The target is a DUF982 domain-containing protein.

Target sequence: MENGPDKGFQQPVVISLDQGGEPIAVRNTRQATDLLLTQWPARRGPRHRDAVDACLKVLDGHRSTVDARNAFIEAAEEAGILVGESAH

Starting minibinder sequence: SSDEFMKDIKEIAEEIIELAESRDLDSKTKLEIVRRLYDRVKKLREEAEKEGAPEAEKELADDWMEILEDLMEFLEEEIENQ

In silico complex, binder last:
Amino acid sequence: MENGPDKGFQQPVVISLDQGGEPIAVRNTRQATDLLLTQWPARRGPRHRDAVDACLKVLDGHRSTVDARNAFIEAAEEAGILVGESAH
Amino acid sequence: SSDEFMKDIKEIAEEIIELAESRDLDSKTKLEIVRRLYDRVKKLREEAEKEGAPEAEKELADDWMEILEDLMEFLEEEIENQ
Repeated sequence: MENGPDKGFQQPVVISLDQGGEPIAVRNTRQATDLLLTQWPARRGPRHRDAVDACLKVLDGHRSTVDARNAFIEAAEEAGILVGESAH
Repeated sequence: SSDEFMKDIKEIAEEIIELAESRDLDSKTKLEIVRRLYDRVKKLREEAEKEGAPEAEKELADDWMEILEDLMEFLEEEIENQ
């Protein structure tokens, strides 16, 4: 009961923040939000802004984690840091 | 310095995340907090400009101000609809 199923991504999203850096498996909305806000590479476009909005609304309980994950993937693609996703 | 800038950014990010997760706070209280966070980011932007900080730091602060402005608009609309 303490581990709600709506706190995590259904599948991790793997990103690499810089060249030569270890890949990061992003497993939940809170982790995604922190990366978007504090570690995202420069030249942040509209997908970054959309992902921040979606993630904050998921944390607030207004949107589903599926929406946050999809928005995060689009932001990672925009930034050129997406390594992999376990889309099914 | 760049170390101090990033430390402040990370503190503000944690406060934003905690605010989003605060389902007990009303929209007016959240708006007051976001306004203070916006002022902190604006001060960081002004300090970065004054110190000749890297362009990336100034750009990050600018992007954050836009995010917080959007959040303030969202909260203002919630208050008006309640």

All structures and effects on binding described here are computational predictions, not measurements.

The first mutant combines the binder swaps Ile17→Val and Arg23→Lys. Ile17, on helix 1, rests against target Arg30, Thr33 and Asp34, while Arg23, in the following loop, hydrogen-bonds to the backbone of target Leu59 and Asp60. Introducing the pair is predicted to lower binding, so the starting design remains the parent, the best design so far. Val17 reaches only Arg30, and Lys23 loses the hydrogen bonds. Both side chains may be too short, though their effects cannot be separated.

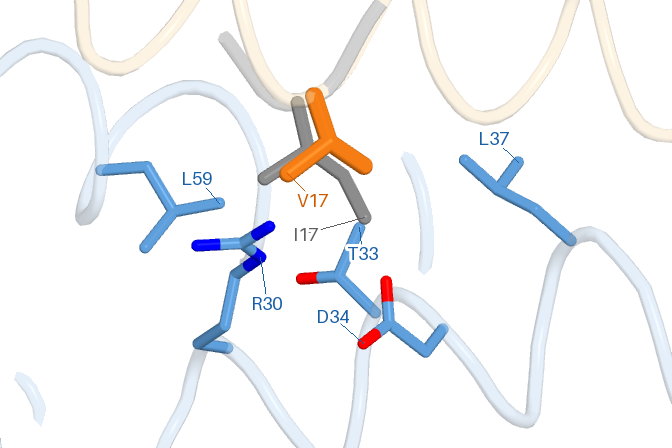
Ile17→Val near target Arg30, Thr33 and Asp34, with the old side chain gray, the new one orange and target residues blue. Here and below, any dashes link polar atoms that lie close in one sampled model; the text follows the consensus of the predictions, so the two can differ.

Ala20→Arg and Leu60→Phe replace a helix 1 contact with target Leu59 and a helix 3 contact with target Arg44. Together they are likely a major setback. The model finds no reliable placement for the binder, perhaps because arginine cannot fit where alanine sits close against the target.

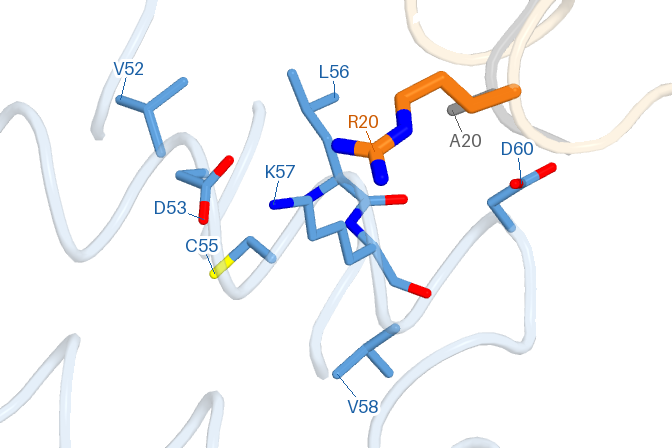
Ala20→Arg, overlaid on the parent's pose, near target Leu56, Lys57 and Asp60.

On helix 3, Asp63→Glu alters a salt bridge to target Arg44, and Glu78→Tyr replaces a residue that grazes target His62. Modelled in complex, this mutant seems a much weaker binder. Glu63 keeps the bridge, Tyr78 lies against His62, and binder Ala20 gains a backbone hydrogen bond with target Asp60. However, binder Arg23 and Leu60 lose their packing against Asp60 and Arg44, respectively, so the larger side chains may shift the overall fit.

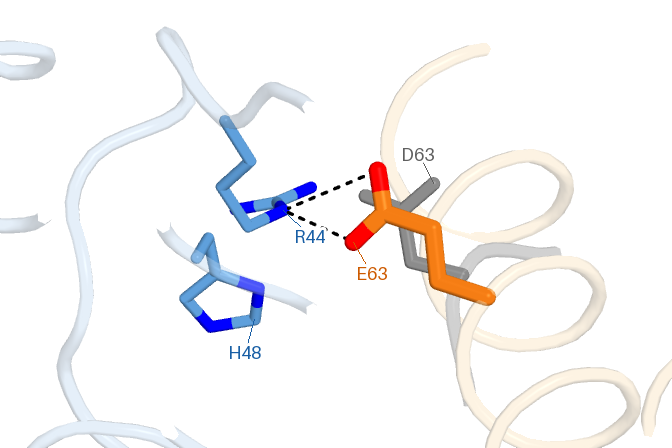
Asp63→Glu beside target Arg44 and His48.

Ala20→Ile and Ile67→Phe enlarge the residues that meet target Leu59 and Val52, respectively. Compared with the parent, they produce far looser predicted binding. No dependable pose emerges. These hydrophobic contacts may have little room to spare, but either swap could be responsible.

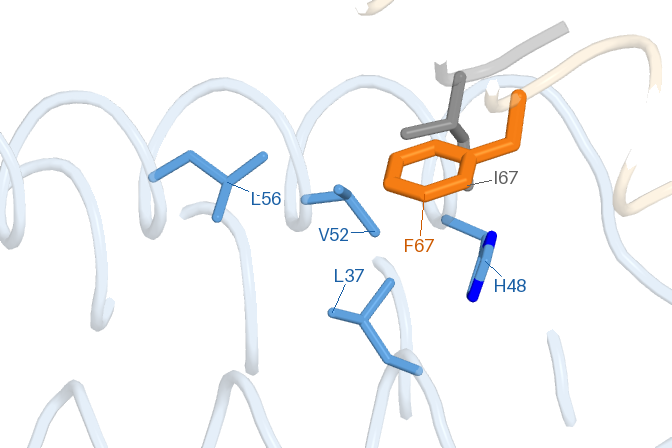
Ile67→Phe among target Leu37, His48, Val52 and Leu56.

Ile17→Leu reshapes the side chain covering target Arg30, Thr33 and Asp34, while Arg23→Ile replaces the donor to the target backbone at Leu59 and Asp60. With these swaps, the design is expected to end up binding much worse. Its position on the target is uncertain. Isoleucine cannot supply arginine's side-chain hydrogen bonds, and leucine's different branching may add to the cost.

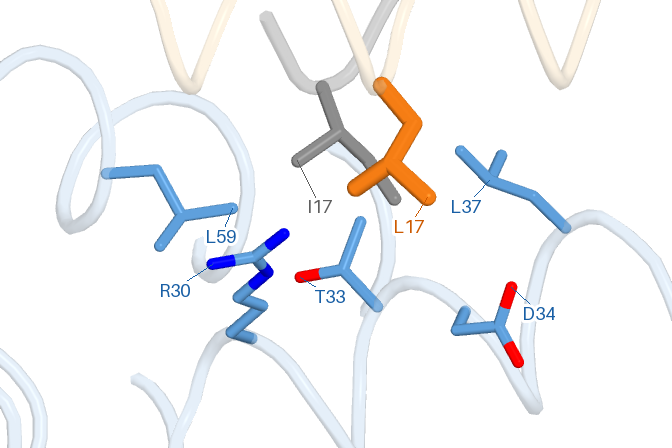
Ile17→Leu with target Arg30, Thr33, Asp34 and Leu37.

Ala13→Ile is a lone swap on helix 1, where the alanine methyl group touches target Leu37. Carrying it, the binder is predicted to engage the target far less readily. The model cannot place it with confidence, which suggests that the helix lies too close to the target here to accept a bulky side chain.

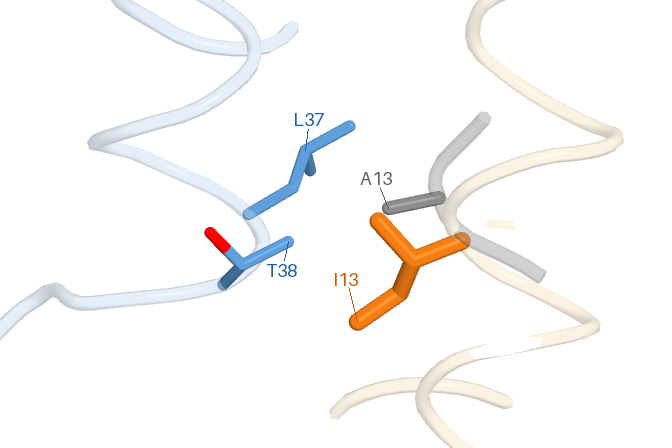
Ala13→Ile facing target Leu37 and Thr38.

Ile17→Lys puts a charge into the contact with target Arg30, Thr33 and Asp34, and Glu59→Asp shortens a helix 3 residue that just brushes target Arg44. Introducing both is predicted to lower binding sharply. The new contacts are unresolved. A plausible cause is that lysine gives up hydrophobic packing and brings positive charge near Arg30, though it is not tested alone.

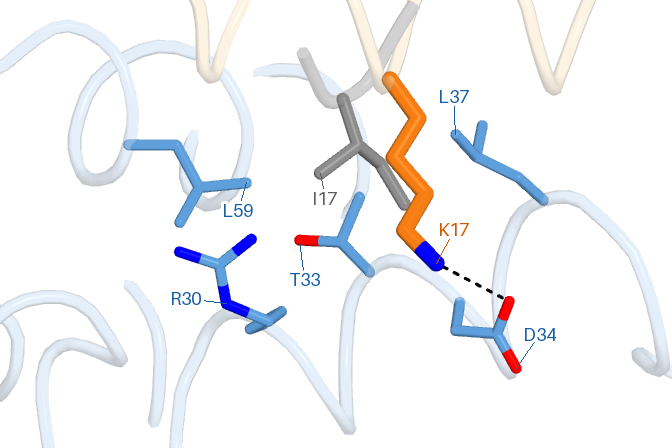
Ile17→Lys near target Arg30, Thr33 and Asp34.

Ile17→Val and Glu59→Asp revisit the same sites, the patch around target Thr33 and the fringe of target Arg44. This combination is likely a setback. Val17 again keeps target Arg30 but loses Thr33 and Asp34, while Asp59 remains peripheral. Since both valine mutants shed the same contacts, isoleucine's extra carbon probably matters.

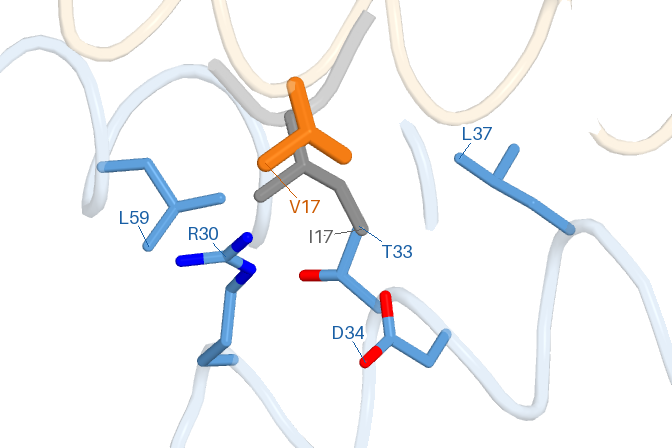
Ile17→Val with target Arg30, Thr33, Asp34 and Leu37.

Asp70→Asn neutralizes a helix 3 residue that forms a salt bridge with target Arg49. The modelled mutant appears to be a weaker binder. Asn70 makes only glancing contact with the arginine. Because the two side chains are nearly the same size, the missing negative charge is the likely reason.

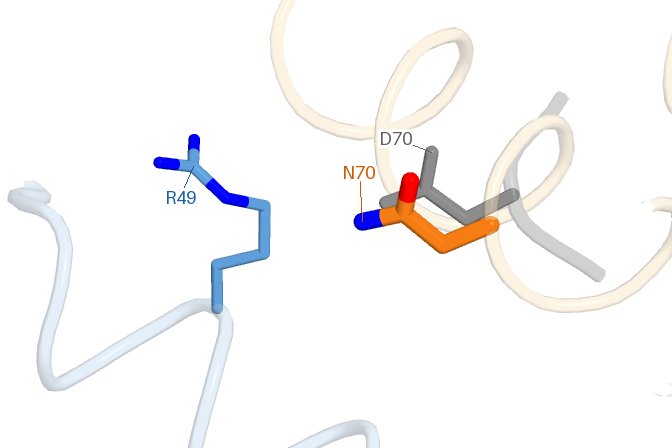
Asp70→Asn opposite target Arg49.

Glu21→Met is paired with Leu60→Val. Glu21, on helix 1, lies against target Arg30 and Leu59 and forms a salt bridge with the former, while Leu60 leans on target Arg44. Relative to the parent, the pair gives looser computed binding. Met21 keeps the packing and adds target Asn3 but has no charge for the bridge, and Val60 hardly reaches Arg44. Either loss could explain the result.

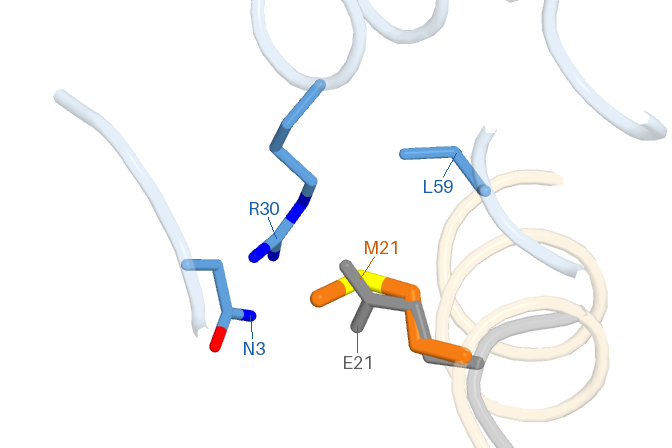
Glu21→Met among target Asn3, Arg30 and Leu59.

Ala13→Val makes a more modest enlargement than isoleucine at the contact with target Leu37. The binder ends up binding far worse in the prediction, and it has no well-defined pose. Both branched replacements behave alike, which supports the idea that this position needs a very small side chain.

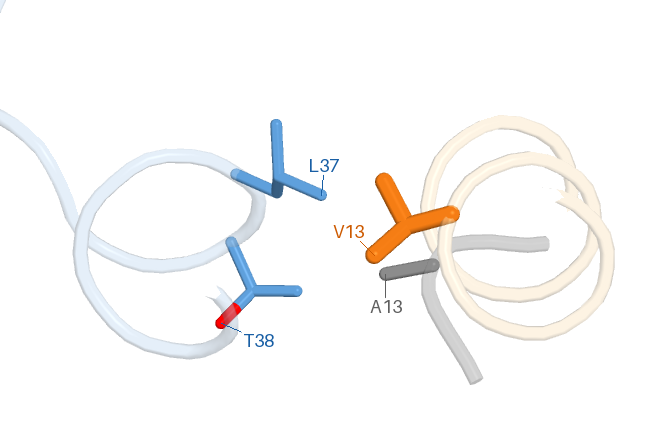
Ala13→Val beside target Leu37 and Thr38.

Asp63→Tyr exchanges the salt-bridge partner of target Arg44 for an aromatic residue. With it, the binder is expected to bind less readily. Tyr63 lies against target Arg44 and His48, and hydrogen-bonds to His48 and the backbone of target Arg49. These additions apparently do not make up for the lost charge pair.

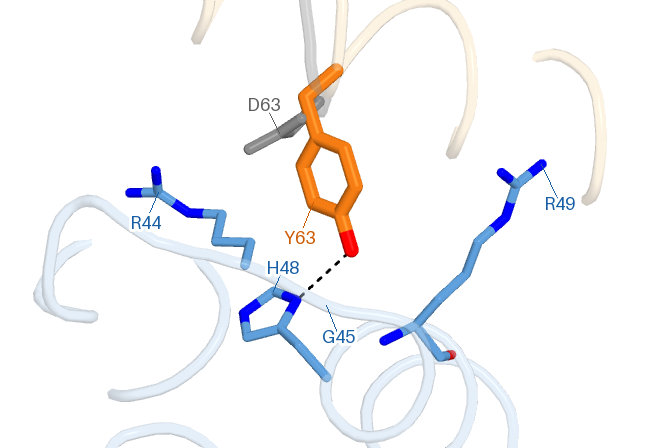
Asp63→Tyr with target Arg44, His48 and Arg49.

Glu18→Asn changes a helix 1 residue that scarcely meets target Arg30, and Glu66→Lys reverses the charge of a helix 3 residue bridged to target Arg49. Introducing them is predicted to raise binding, and this mutant becomes the parent. Asn18 hydrogen-bonds to Arg30, whereas Lys66 only skims Arg49. The new bond may outweigh the lost bridge, particularly with binder Asp70 available to Arg49, but neither swap can be credited alone.

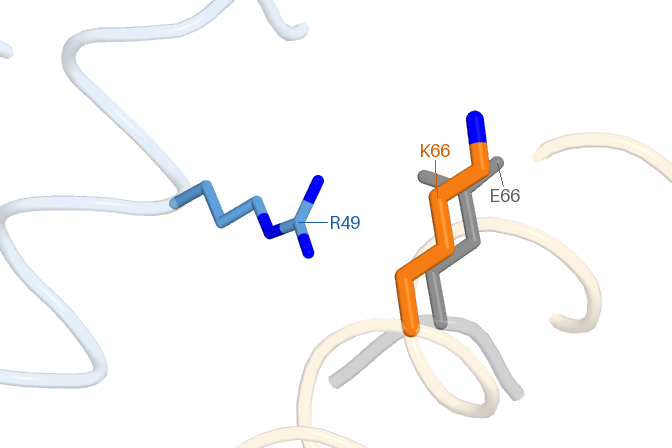
Glu66→Lys next to target Arg49.

Leu60→Thr puts a small polar residue where leucine rests on target Arg44. It is likely a large setback. Thr60 has no lasting target contact. Elsewhere, binder Asn18 and Trp64 lose their hydrogen bonds to target Arg30 and the Leu37 backbone, binder Asp70 loses its bridge to target Arg49, and binder Lys66 sits near that arginine's like charge. Leucine may therefore help seat the whole binder.

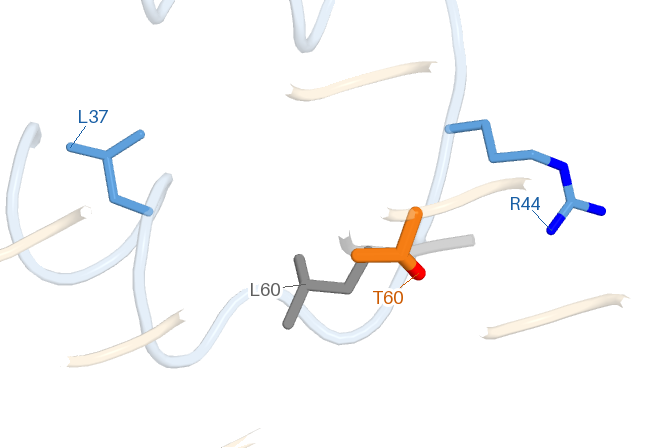
Leu60→Thr near target Leu37 and Arg44.

Leu60→Ile and Asp63→Phe change both the packing against target Arg44 and the salt bridge to it. In the model, this mutant seems a far weaker binder. It settles into no trustworthy pose, possibly because Arg44 loses its charge partner just as its hydrophobic neighbor changes shape.

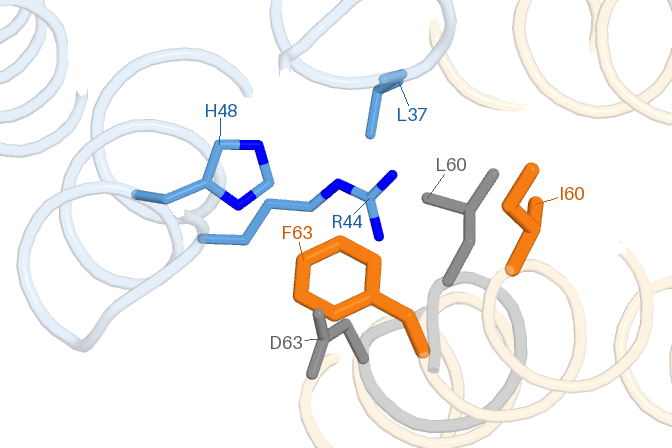
Leu60→Ile and Asp63→Phe around target Leu37, Arg44 and His48.

On helix 1, Met6→His alters a marginal contact with target Thr38, and Glu21→Lys replaces a residue that pairs with target Arg30 and touches target Leu59. Against the parent, they produce much looser predicted binding. The pose is too uncertain to read, but repulsion between Lys21 and Arg30 is a reasonable guess. The part played by His6 is unknown.

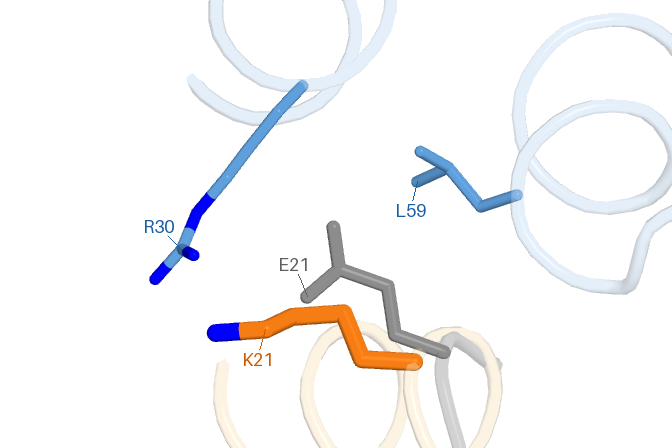
Glu21→Lys beside target Arg30 and Leu59.

Asp63→Phe, now alone, removes the carboxylate paired with target Arg44. The design is computed to end up binding much worse. Phe63 lies against target Arg44 and His48, without the hydrogen bonds that tyrosine makes. Both aromatic swaps suggest that packing is a poor substitute for charge here.

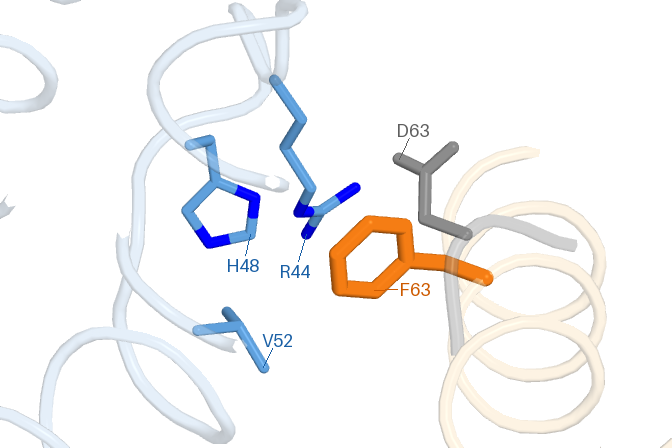
Asp63→Phe with target Arg44, His48 and Val52.

Leu60→Phe, also alone, enlarges the side chain resting on target Arg44. The binder is predicted to bind about as before, and the parent is kept. Phe60 holds the Arg44 contact and also reaches target Thr38, so a large hydrophobic residue seems sufficient. This points to Ala20→Arg as the likelier problem in their earlier pairing, although the parent differs.

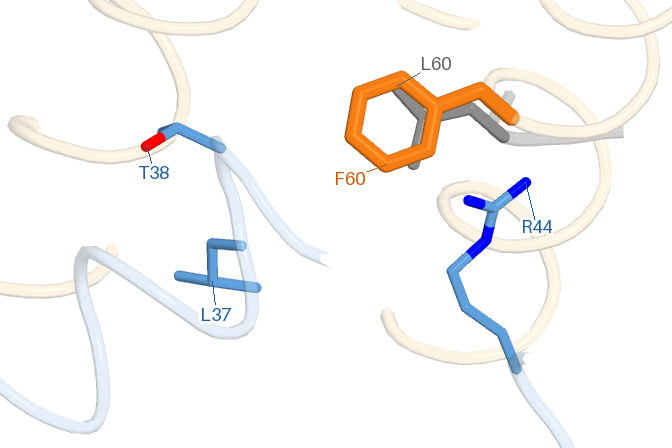
Leu60→Phe near target Leu37, Thr38 and Arg44.

Glu78→Arg reverses a charge near the end of helix 3, where glutamate hydrogen-bonds to target His62 but sits close to the negative target Asp60. Introducing it is predicted to raise binding, and the swap is carried forward. Arg78 forms a salt bridge with Asp60, so turning repulsion into attraction probably explains the gain. Binder Lys66 also settles against target Arg49, while binder Arg23 loses its packing against Asp60.

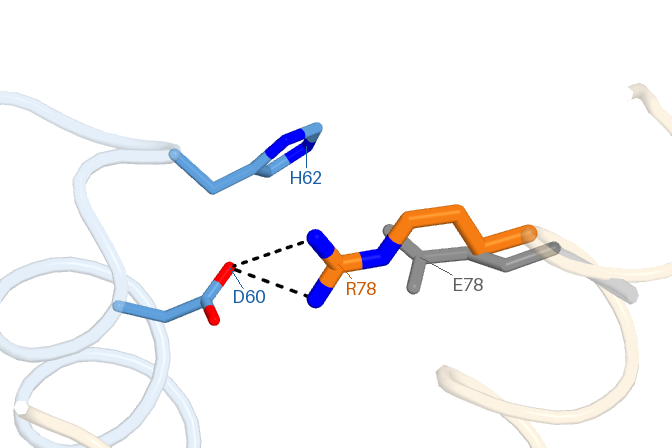
Glu78→Arg with target Asp60 and His62.

The best design overall carries Glu18→Asn, Glu66→Lys and Glu78→Arg. Its interface is modelled with confidence, and it is predicted to bind far better than the starting design.

Final sequence: SSDEFMKDIKEIAEEIINLAESRDLDSKTKLEIVRRLYDRVKKLREEAEKEGAPEAEKELADDWMKILEDLMEFLEERIENQ

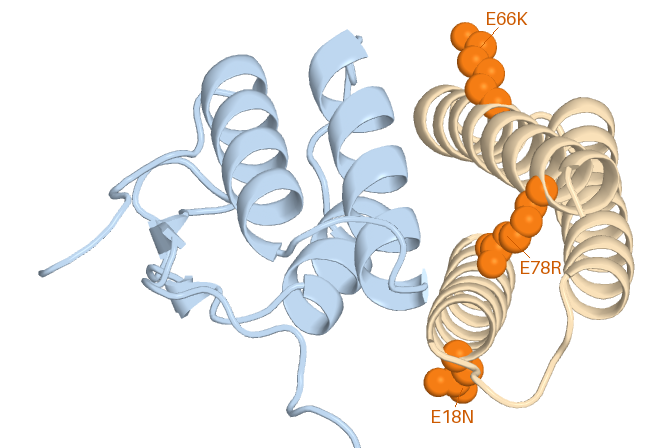
The final complex, with the target pale blue, the binder pale orange and the side chains that differ from the start as orange spheres.

The predictions favor a binder that answers the target's charges around a closely fitted hydrophobic center. Target Arg30 takes salt bridges from binder Glu14 and Glu21 and a hydrogen bond from Asn18. Target Arg44 and Arg49 pair with binder Asp63 and Asp70, while an acid at binder position 66 appears dispensable. Target Asp60 suits positive partners, with binder Lys30 and Arg78 at its side chain and Arg23 at its backbone.

In the center, the models favor small residues at binder positions 13 and 20, isoleucine at 17, and leucine or phenylalanine at 60. Binder Ile16, Trp64, Ile67 and Phe74 complete the packing against target Leu56, Leu37, Val52 and Lys57, respectively. Single swaps argue against branched bulk at binder position 13, a small polar residue at 60, neutral residues at 63 or 70, and an acid at 78. Paired swaps suggest, less firmly, avoiding bulk at 20, loss of the acid at 21, and replacement of Ile17 or Arg23.